# Side-chain swaps in a minibinder against a bacterial DNA-binding protein

Target, a bacterial DNA-binding protein: MSSNSAQKIANFTVPGIKDASAEEAIKLLGDRMVALIDLSMTLKHVHWNVIGPNFIGVHEMLDPQVDAVRAMTDTIAERIATLGGEPWGTPGAVSSVRRWDDYSLGKATVVEHLGALDKVYSGVNADHRETLQKLAKHDPVSEDILTGDLADLEQFQWFIRAHLESSTGELPTQKATTEKGAARAASNA

Starting minibinder, 90 residues: SEEDELFEFFLDVLPKNPSISRKLRRLFKAMKEDPEYYNEFISLLKELRENGGDKDMFNYVLSKIFAVLTKFNKLDRKRRKARGGSSSRQ

Computed backbone of the complex, before any changes:
Amino acid sequence: MSSNSAQKIANFTVPGIKDASAEEAIKLLGDRMVALIDLSMTLKHVHWNVIGPNFIGVHEMLDPQVDAVRAMTDTIAERIATLGGEPWGTPGAVSSVRRWDDYSLGKATVVEHLGALDKVYSGVNADHRETLQKLAKHDPVSEDILTGDLADLEQFQWFIRAHLESSTGELPTQKATTEKGAARAASNA
Amino acid sequence: SEEDELFEFFLDVLPKNPSISRKLRRLFKAMKEDPEYYNEFISLLKELRENGGDKDMFNYVLSKIFAVLTKFNKLDRKRRKARGGSSSRQ
Repeated sequence: MSSNSAQKIANFTVPGIKDASAEEAIKLLGDRMVALIDLSMTLKHVHWNVIGPNFIGVHEMLDPQVDAVRAMTDTIAERIATLGGEPWGTPGAVSSVRRWDDYSLGKATVVEHLGALDKVYSGVNADHRETLQKLAKHDPVSEDILTGDLADLEQFQWFIRAHLESSTGELPTQKATTEKGAARAASNA
Repeated sequence: SEEDELFEFFLDVLPKNPSISRKLRRLFKAMKEDPEYYNEFISLLKELRENGGDKDMFNYVLSKIFAVLTKFNKLDRKRRKARGGSSSRQ
């Protein structure tokens, strides 16, 4: 089973890029497309399942993030197609090729979900940064696309962390290694 | 101004990050030219200050502020792209 949701199909690519570089760029972009599709669904899942006092604030905060992540996904998919690739973003494809665990929480409080989302964003953002660095030598246009995404994605995580940070500047989720652990740490803080 | 003081209060209650603070200052300046967004943002900042002693209400208002900022950032970026694209095509 393929470990990537995109591959080069066309016998050509854009001017000035070698076929091997286009193939690698398409592979790298496919990984990030899958990650952002999954993230948008995870954010919407939290949006539907957050409960407790003042859940509406988080409910409203996350929808614009979903919209932004979906726009990032579309831009990446269009770049894959432009390079001669076939972006494959169906639910089955996303599920079969993603390299991380499914989101762990269902109905949960604001702080529980924000704690878990801090870990989700940490994984997405670290991988996005690693990938844009690899793209630099294959397709600088794709590197620029991911750099713009990352600026927004890091800000979204910062908004989440603004709810979690203690009065002494500590992040209760910092040492947690799982979403459920982060949710518990955020709740106990 | 009082509104500038409210904005500085907002930056002061957030985790310190000079790069993000710089971006938020730019958005605040741009928002002054969009009365609907500006008035909503100022109203939320006043509400944030009034609820400093109620953590749940404070976080609720903070979340609403972040929603407004995310929406306005998208609009501002679109406006800058349209303006920059026109001027850079010579």

The site spans two largely helical stretches of the target, one around G57, M61 and P64, the other around D152, W158, F159 and H163. Binder helix 4 contacts both, while helix 2 and a loop meet the second. All structures and binding outcomes here are computational estimates, and none has been measured. Swapped positions always belong to the binder, and each variant is compared with the current lead, initially the starting design.

## 1. Positions 15 and 63

This variant swaps P to F at position 15, which rests on target W158, A162 and E165, and S to Y at position 63, which touches target G57 and M61 and hydrogen-bonds to H163. It is predicted to bind worse. No reliable pose emerges to show why.

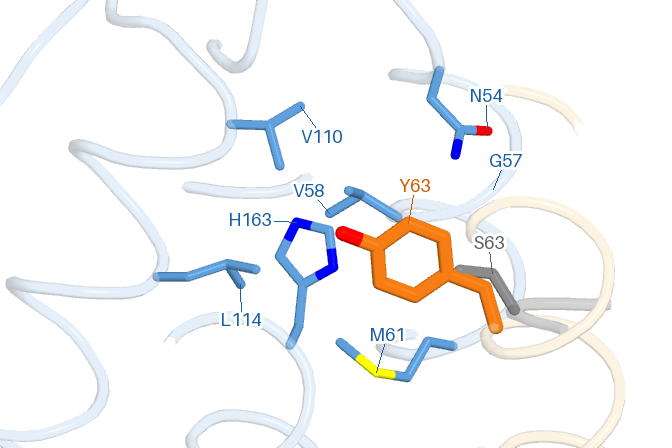
S to Y at position 63 near target G57, M61 and H163, with the old side chain gray, the new one orange and target residues blue. In every panel, a dashed line is a polar contact in that particular model; a bond that most other predictions lack is treated as absent in the text.

## 2. Position 70

The swap T to L at position 70 replaces a residue lying against target P64 and F156. Predicted binding is reduced. The docking is uncertain, so a poor fit for the larger leucine is only a guess.

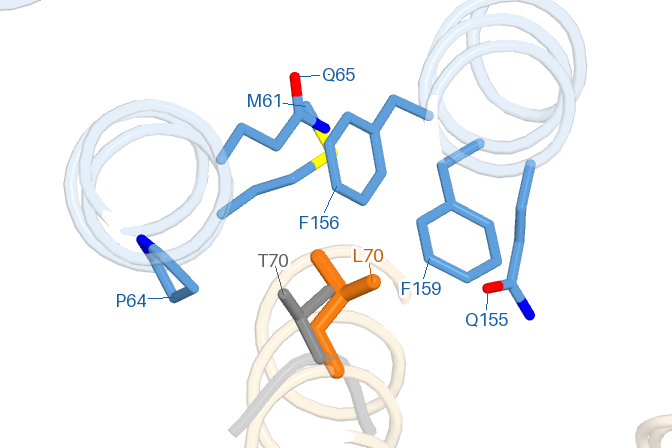
T to L at position 70, with target P64, F156 and F159.

## 3. Positions 15 and 73

P to M at position 15 alters the loop on target W158, A162 and E165, while N to Y at position 73 replaces a residue grazing target D152 and Q155. The variant is predicted to bind far worse. It cannot be placed confidently, leaving the cause open.

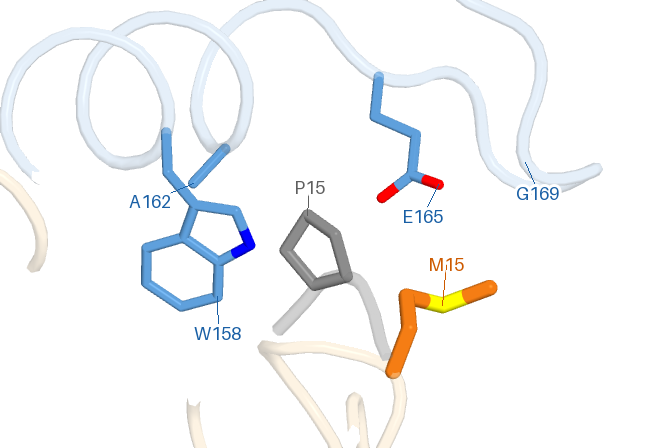
P to M at position 15, overlaid on the earlier design's pose, with target W158, A162 and E165.

## 4. Positions 67 and 77

The swaps are A to Y at position 67, where alanine scarcely reaches target E60, M61 and P64, and R to K at position 77, which forms a salt bridge with target D152. Predicted binding is improved, and both carry forward. Binder Y67 packs against target M61 and P64, binder K77 keeps the bridge, and binder L69 gains target F159. Tyrosine may cover surface that alanine leaves bare, though this variant does not separate the swaps.

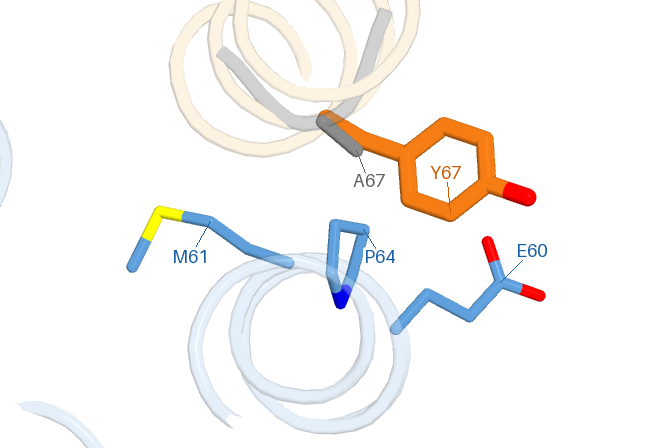
A to Y at position 67, with target E60, M61 and P64.

## 5. Positions 63 and 77

S to N at position 63 changes the contact with target G57, M61 and H163, and K to R at position 77 changes a partner of target D152. Predicted binding is greatly reduced. Without a dependable pose, contacts offer no explanation.

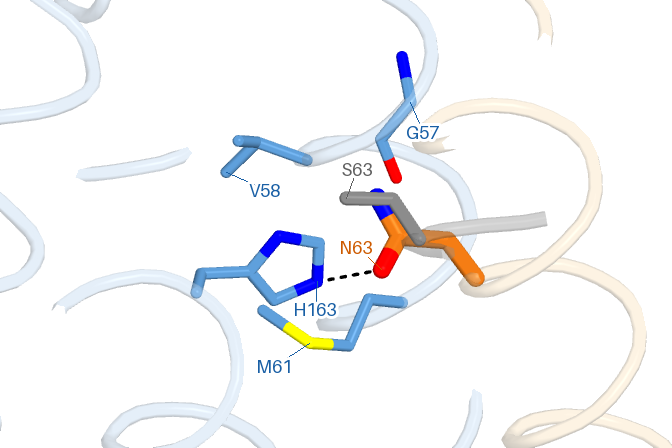
S to N at position 63, with target G57, V58, M61 and H163.

## 6. Positions 20 and 66

This variant pairs I to L at position 20, which touches target W158, with F to W at position 66, which sits among target M61, F159, A162 and H163. It is predicted to bind far worse. Its placement is unresolved, although either new shape might disturb the packing.

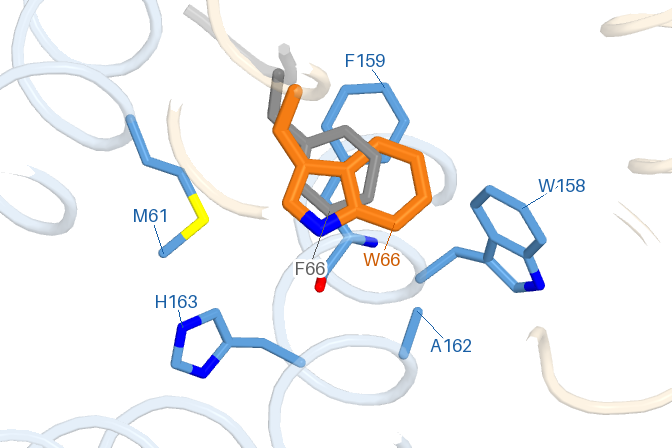
F to W at position 66, with target M61, W158, F159 and H163.

## 7. Positions 71 and 74

Two helix 4 lysines change: K to V at position 71, against target P64, and K to M at position 74, which has no stable target contact. The variant is predicted to bind better and becomes the current lead. Valine keeps target P64, and methionine reaches target D67 and A68. Broader packing may help, but neither swap is tested alone.

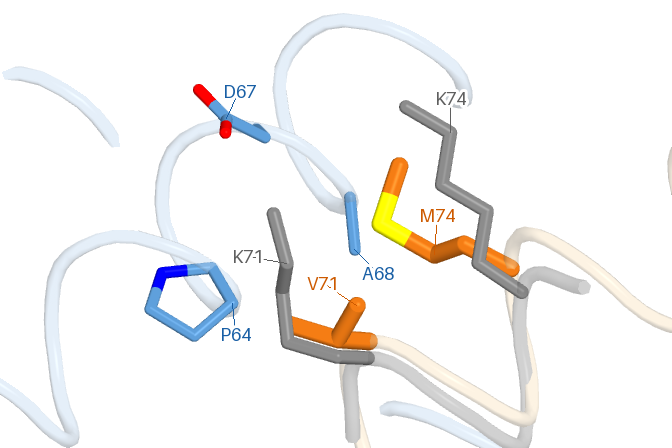
K to V at position 71 and K to M at position 74, with target P64, D67 and A68.

## 8. Position 23

K to R at position 23 replaces a helix 2 lysine that hydrogen-bonds to the target's A151 backbone, forms a salt bridge with its D152 and touches its Q155. Predicted binding is improved, and the swap is kept. Arginine retains both polar links, adding packing on target A151 and a hydrogen bond to target Q155. Its broad guanidinium group probably serves more partners at once.

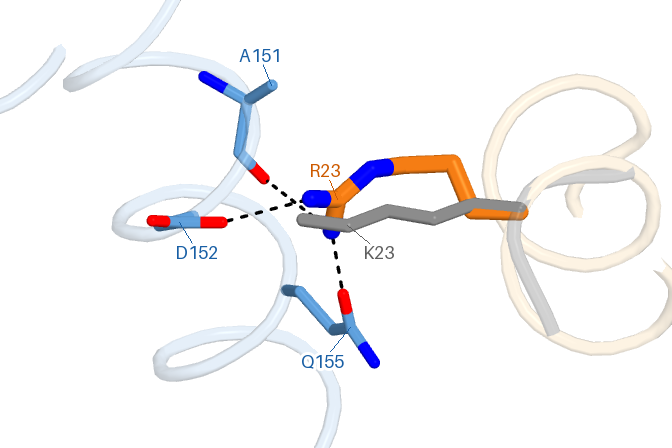
K to R at position 23, with target A151, D152 and Q155.

## 9. Positions 27 and 71

L to R at position 27, which just brushes target Q155, accompanies V to L at position 71, on target P64. The pair is predicted to bind worse. The new leucine keeps that contact, while binder R27 gains a hydrogen bond to target Q155 and binder R23 loses its own. The arginines may compete for one partner.

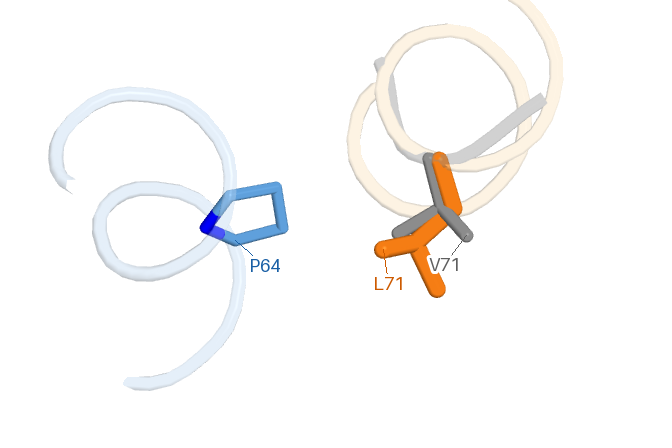
V to L at position 71, beside target P64.

## 10. Positions 20 and 63

The swaps are I to K at position 20, on target W158, and S to Q at position 63, against target G57, M61 and H163. Predicted binding is reduced. Lysine adds a salt bridge to target E154, and glutamine a hydrogen bond to the target's V58 backbone. However, binder L62 loses target A162 and binder F66 loses target W158, suggesting that the new bonds come at a cost in packing.

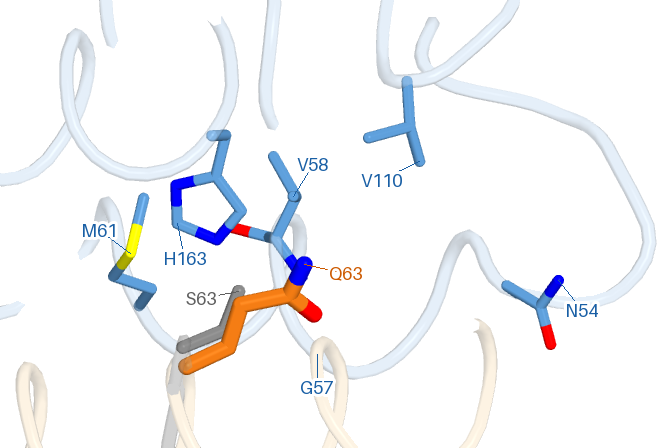
S to Q at position 63, with target G57, V58, M61 and H163.

## 11. Positions 63 and 74

Here S to L at position 63, a hydrogen-bond partner of target H163, joins M to R at position 74, on target D67 and A68. Predicted binding is sharply reduced. Arginine keeps methionine's contacts, but leucine cannot make serine's hydrogen bond, and binder L62 and F66 lose target A162 and H163, respectively. Extra bulk may shift helix 4.

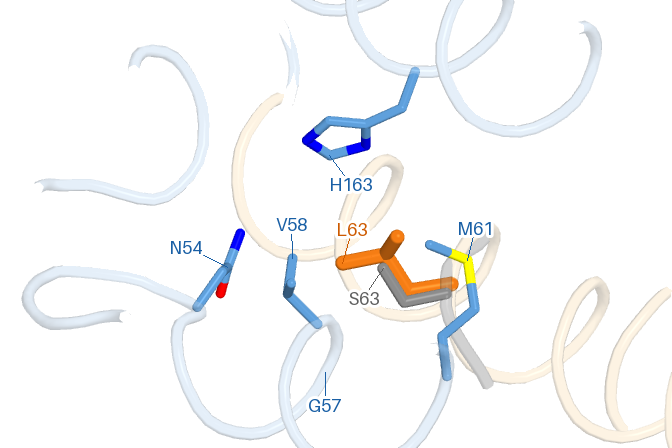
S to L at position 63, with target G57, V58, M61 and H163.

## 12. Positions 14 and 63

L to R at position 14, in the loop on target W158, is combined with S to Y at position 63, beside target G57, M61 and H163. This variant is predicted to bind far worse. Tyrosine reaches further target residues, including L114, but arginine only skims target E165, and binder P15 loses target W158 and A162. Either swap could be dislodging the loop.

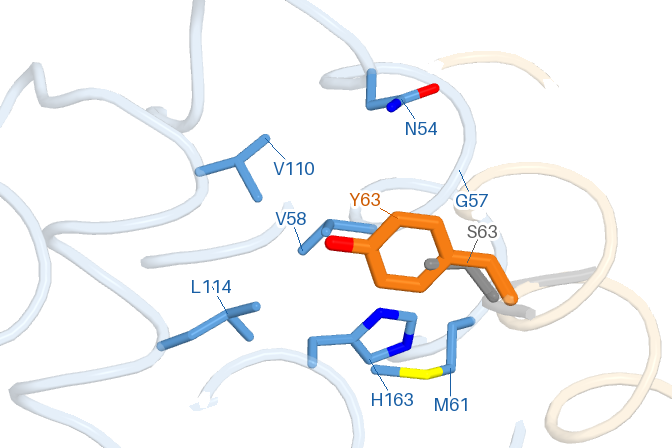
S to Y at position 63, with target N54, M61, L114 and H163.

## 13. Positions 23 and 66

R to Y at position 23 replaces the partner of target A151, D152 and Q155, and F to M at position 66 replaces the ring among target M61, W158, F159, A162 and H163. A large reduction in predicted binding follows. Tyrosine touches only target Q155, and methionine only target M61 and F159. Both losses could contribute.

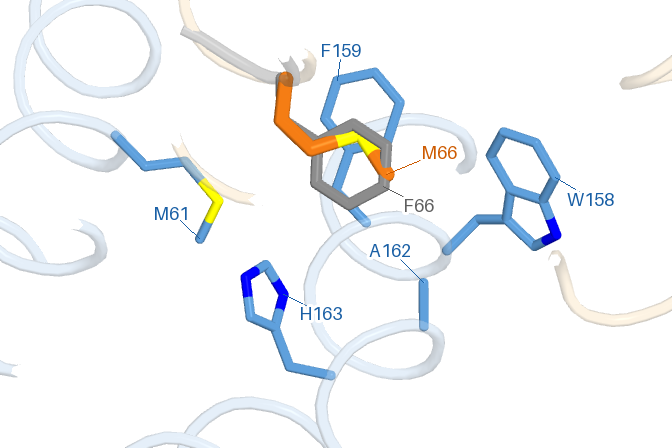
F to M at position 66, with target M61, W158, F159 and H163.

## 14. Position 66

F to S at position 66 removes that same ring from target M61, W158, F159, A162 and H163. Predicted binding is essentially unchanged, and the current lead stays. Serine keeps target M61 and F159, while binder F10 and L62 gain target F159 and binder K55 hydrogen-bonds to the target's E165 backbone. These gains may compensate for the ring.

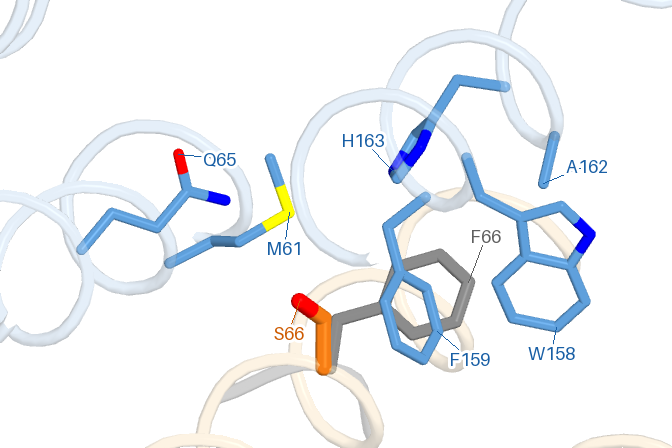
F to S at position 66, with target M61, W158, F159 and H163.

## 15. Positions 23 and 66

R to A at position 23, which engages target A151, D152 and Q155, comes with F to Q at position 66, in the patch around target M61 and F159. The variant is predicted to bind far worse. Alanine makes no lasting contact, while glutamine keeps target M61 and F159 and hydrogen-bonds to H163. Since position 66 tolerates serine, losing arginine is a plausible cause, though glutamine may also matter.

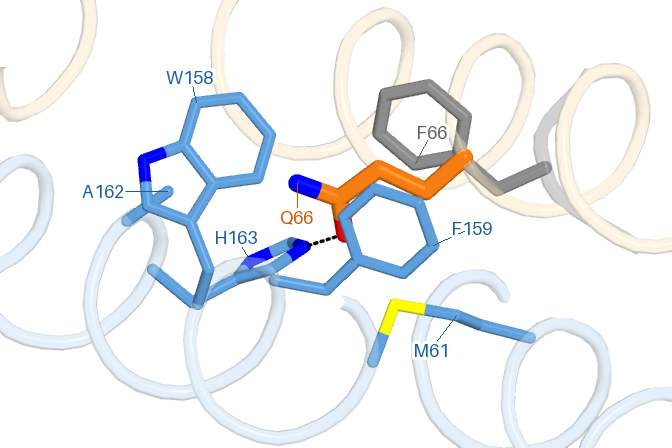
F to Q at position 66, with target M61, F159 and H163.

## 16. Position 77

K to R at position 77 is made alone, at the salt bridge to target D152. Predicted binding is about the same, and lysine stays. The bridge persists, although binder N73 loses its hydrogen bond to that aspartate. Either positive residue apparently serves, which points to position 67 for the gain in variant 4 and position 63 for the loss in variant 5.

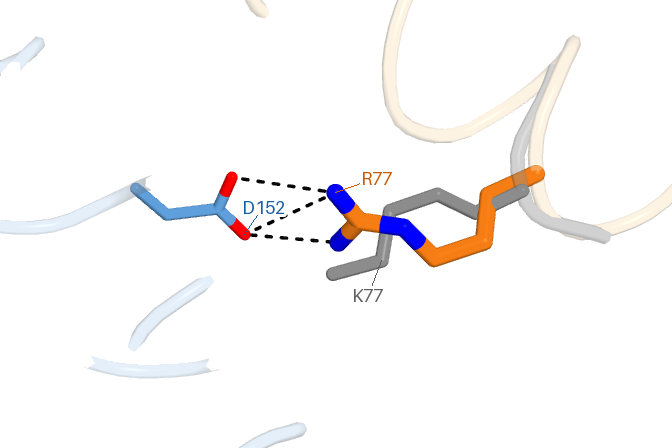
K to R at position 77, beside target D152.

## 17. Position 70

T to I at position 70 changes the residue against target P64 and F156. The result is predicted to bind worse. Isoleucine adds target Q65 and F159, but binder S63 loses target M61 and binder F66 loses target W158. As with leucine, a larger nonpolar group may unsettle neighboring contacts.

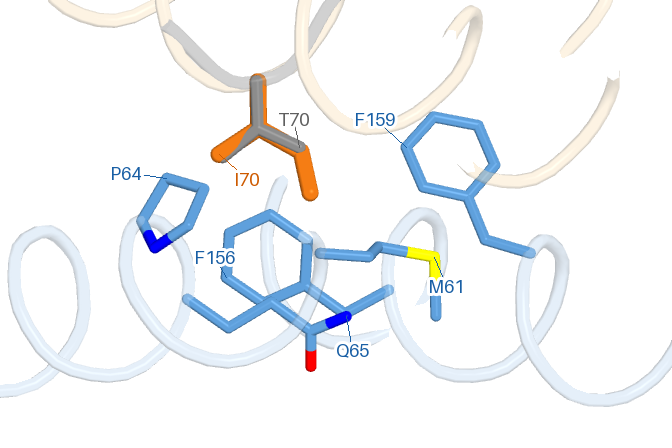
T to I at position 70, with target P64, Q65, F156 and F159.

## 18. Positions 66 and 77

F to Y at position 66, among target M61, W158, F159, A162 and H163, is paired with K to R at position 77, opposite target D152. Predicted binding is greatly reduced. The salt bridge holds, but tyrosine loses target W158 and binder S63 loses target M61. Because the arginine swap alone is neutral, the likely cause is an added hydroxyl that fits poorly in this largely nonpolar patch.

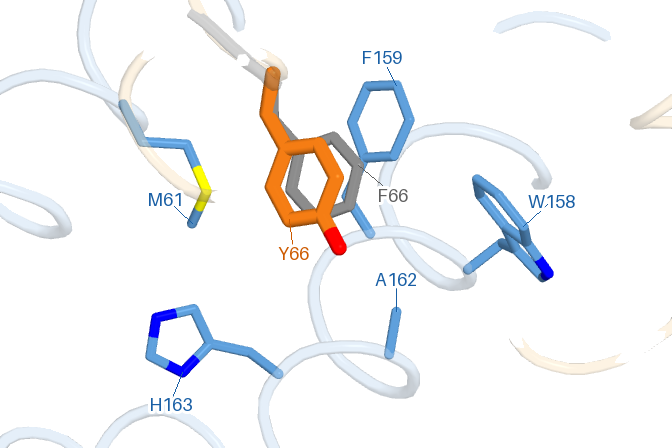
F to Y at position 66, with target M61, W158, F159 and H163.

## What the target wants from a binder

The best design is variant 8: SEEDELFEFFLDVLPKNPSISRRLRRLFKAMKEDPEYYNEFISLLKELRENGGDKDMFNYVLSKIFYVLTVFNMLDKKRRKARGGSSSRQ

It carries R23, Y67, V71, M74 and K77, has a confidently modelled interface, and is predicted to bind far better than the start.

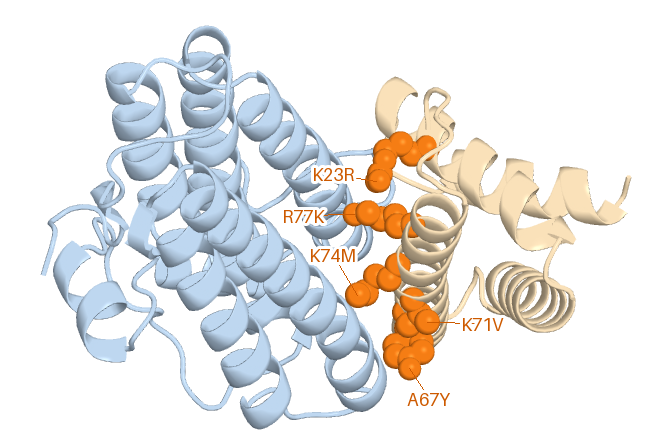
The whole final complex, with the target pale blue, the binder pale orange and side chains that differ from the start as orange spheres.

The predictions favor broad packing along binder helix 4, with tyrosine at 67 over target M61 and P64, and valine at 71 together with methionine at 74 covering target P64, D67 and A68. Near target D152 they favor positive charge: arginine at 23, and lysine or arginine at 77. Binder L14, P15, I20 and L24 supply nonpolar cover for target W158.

The predictions also favor keeping serine at 63 and threonine at 70, since every variant enlarging either fares worse, although position 63 is never changed alone. Position 66 accepts phenylalanine or serine, while tyrosine appears unfavorable. The changes to avoid are those that add contacts at one residue while displacing its neighbors or competing for their hydrogen-bond partners.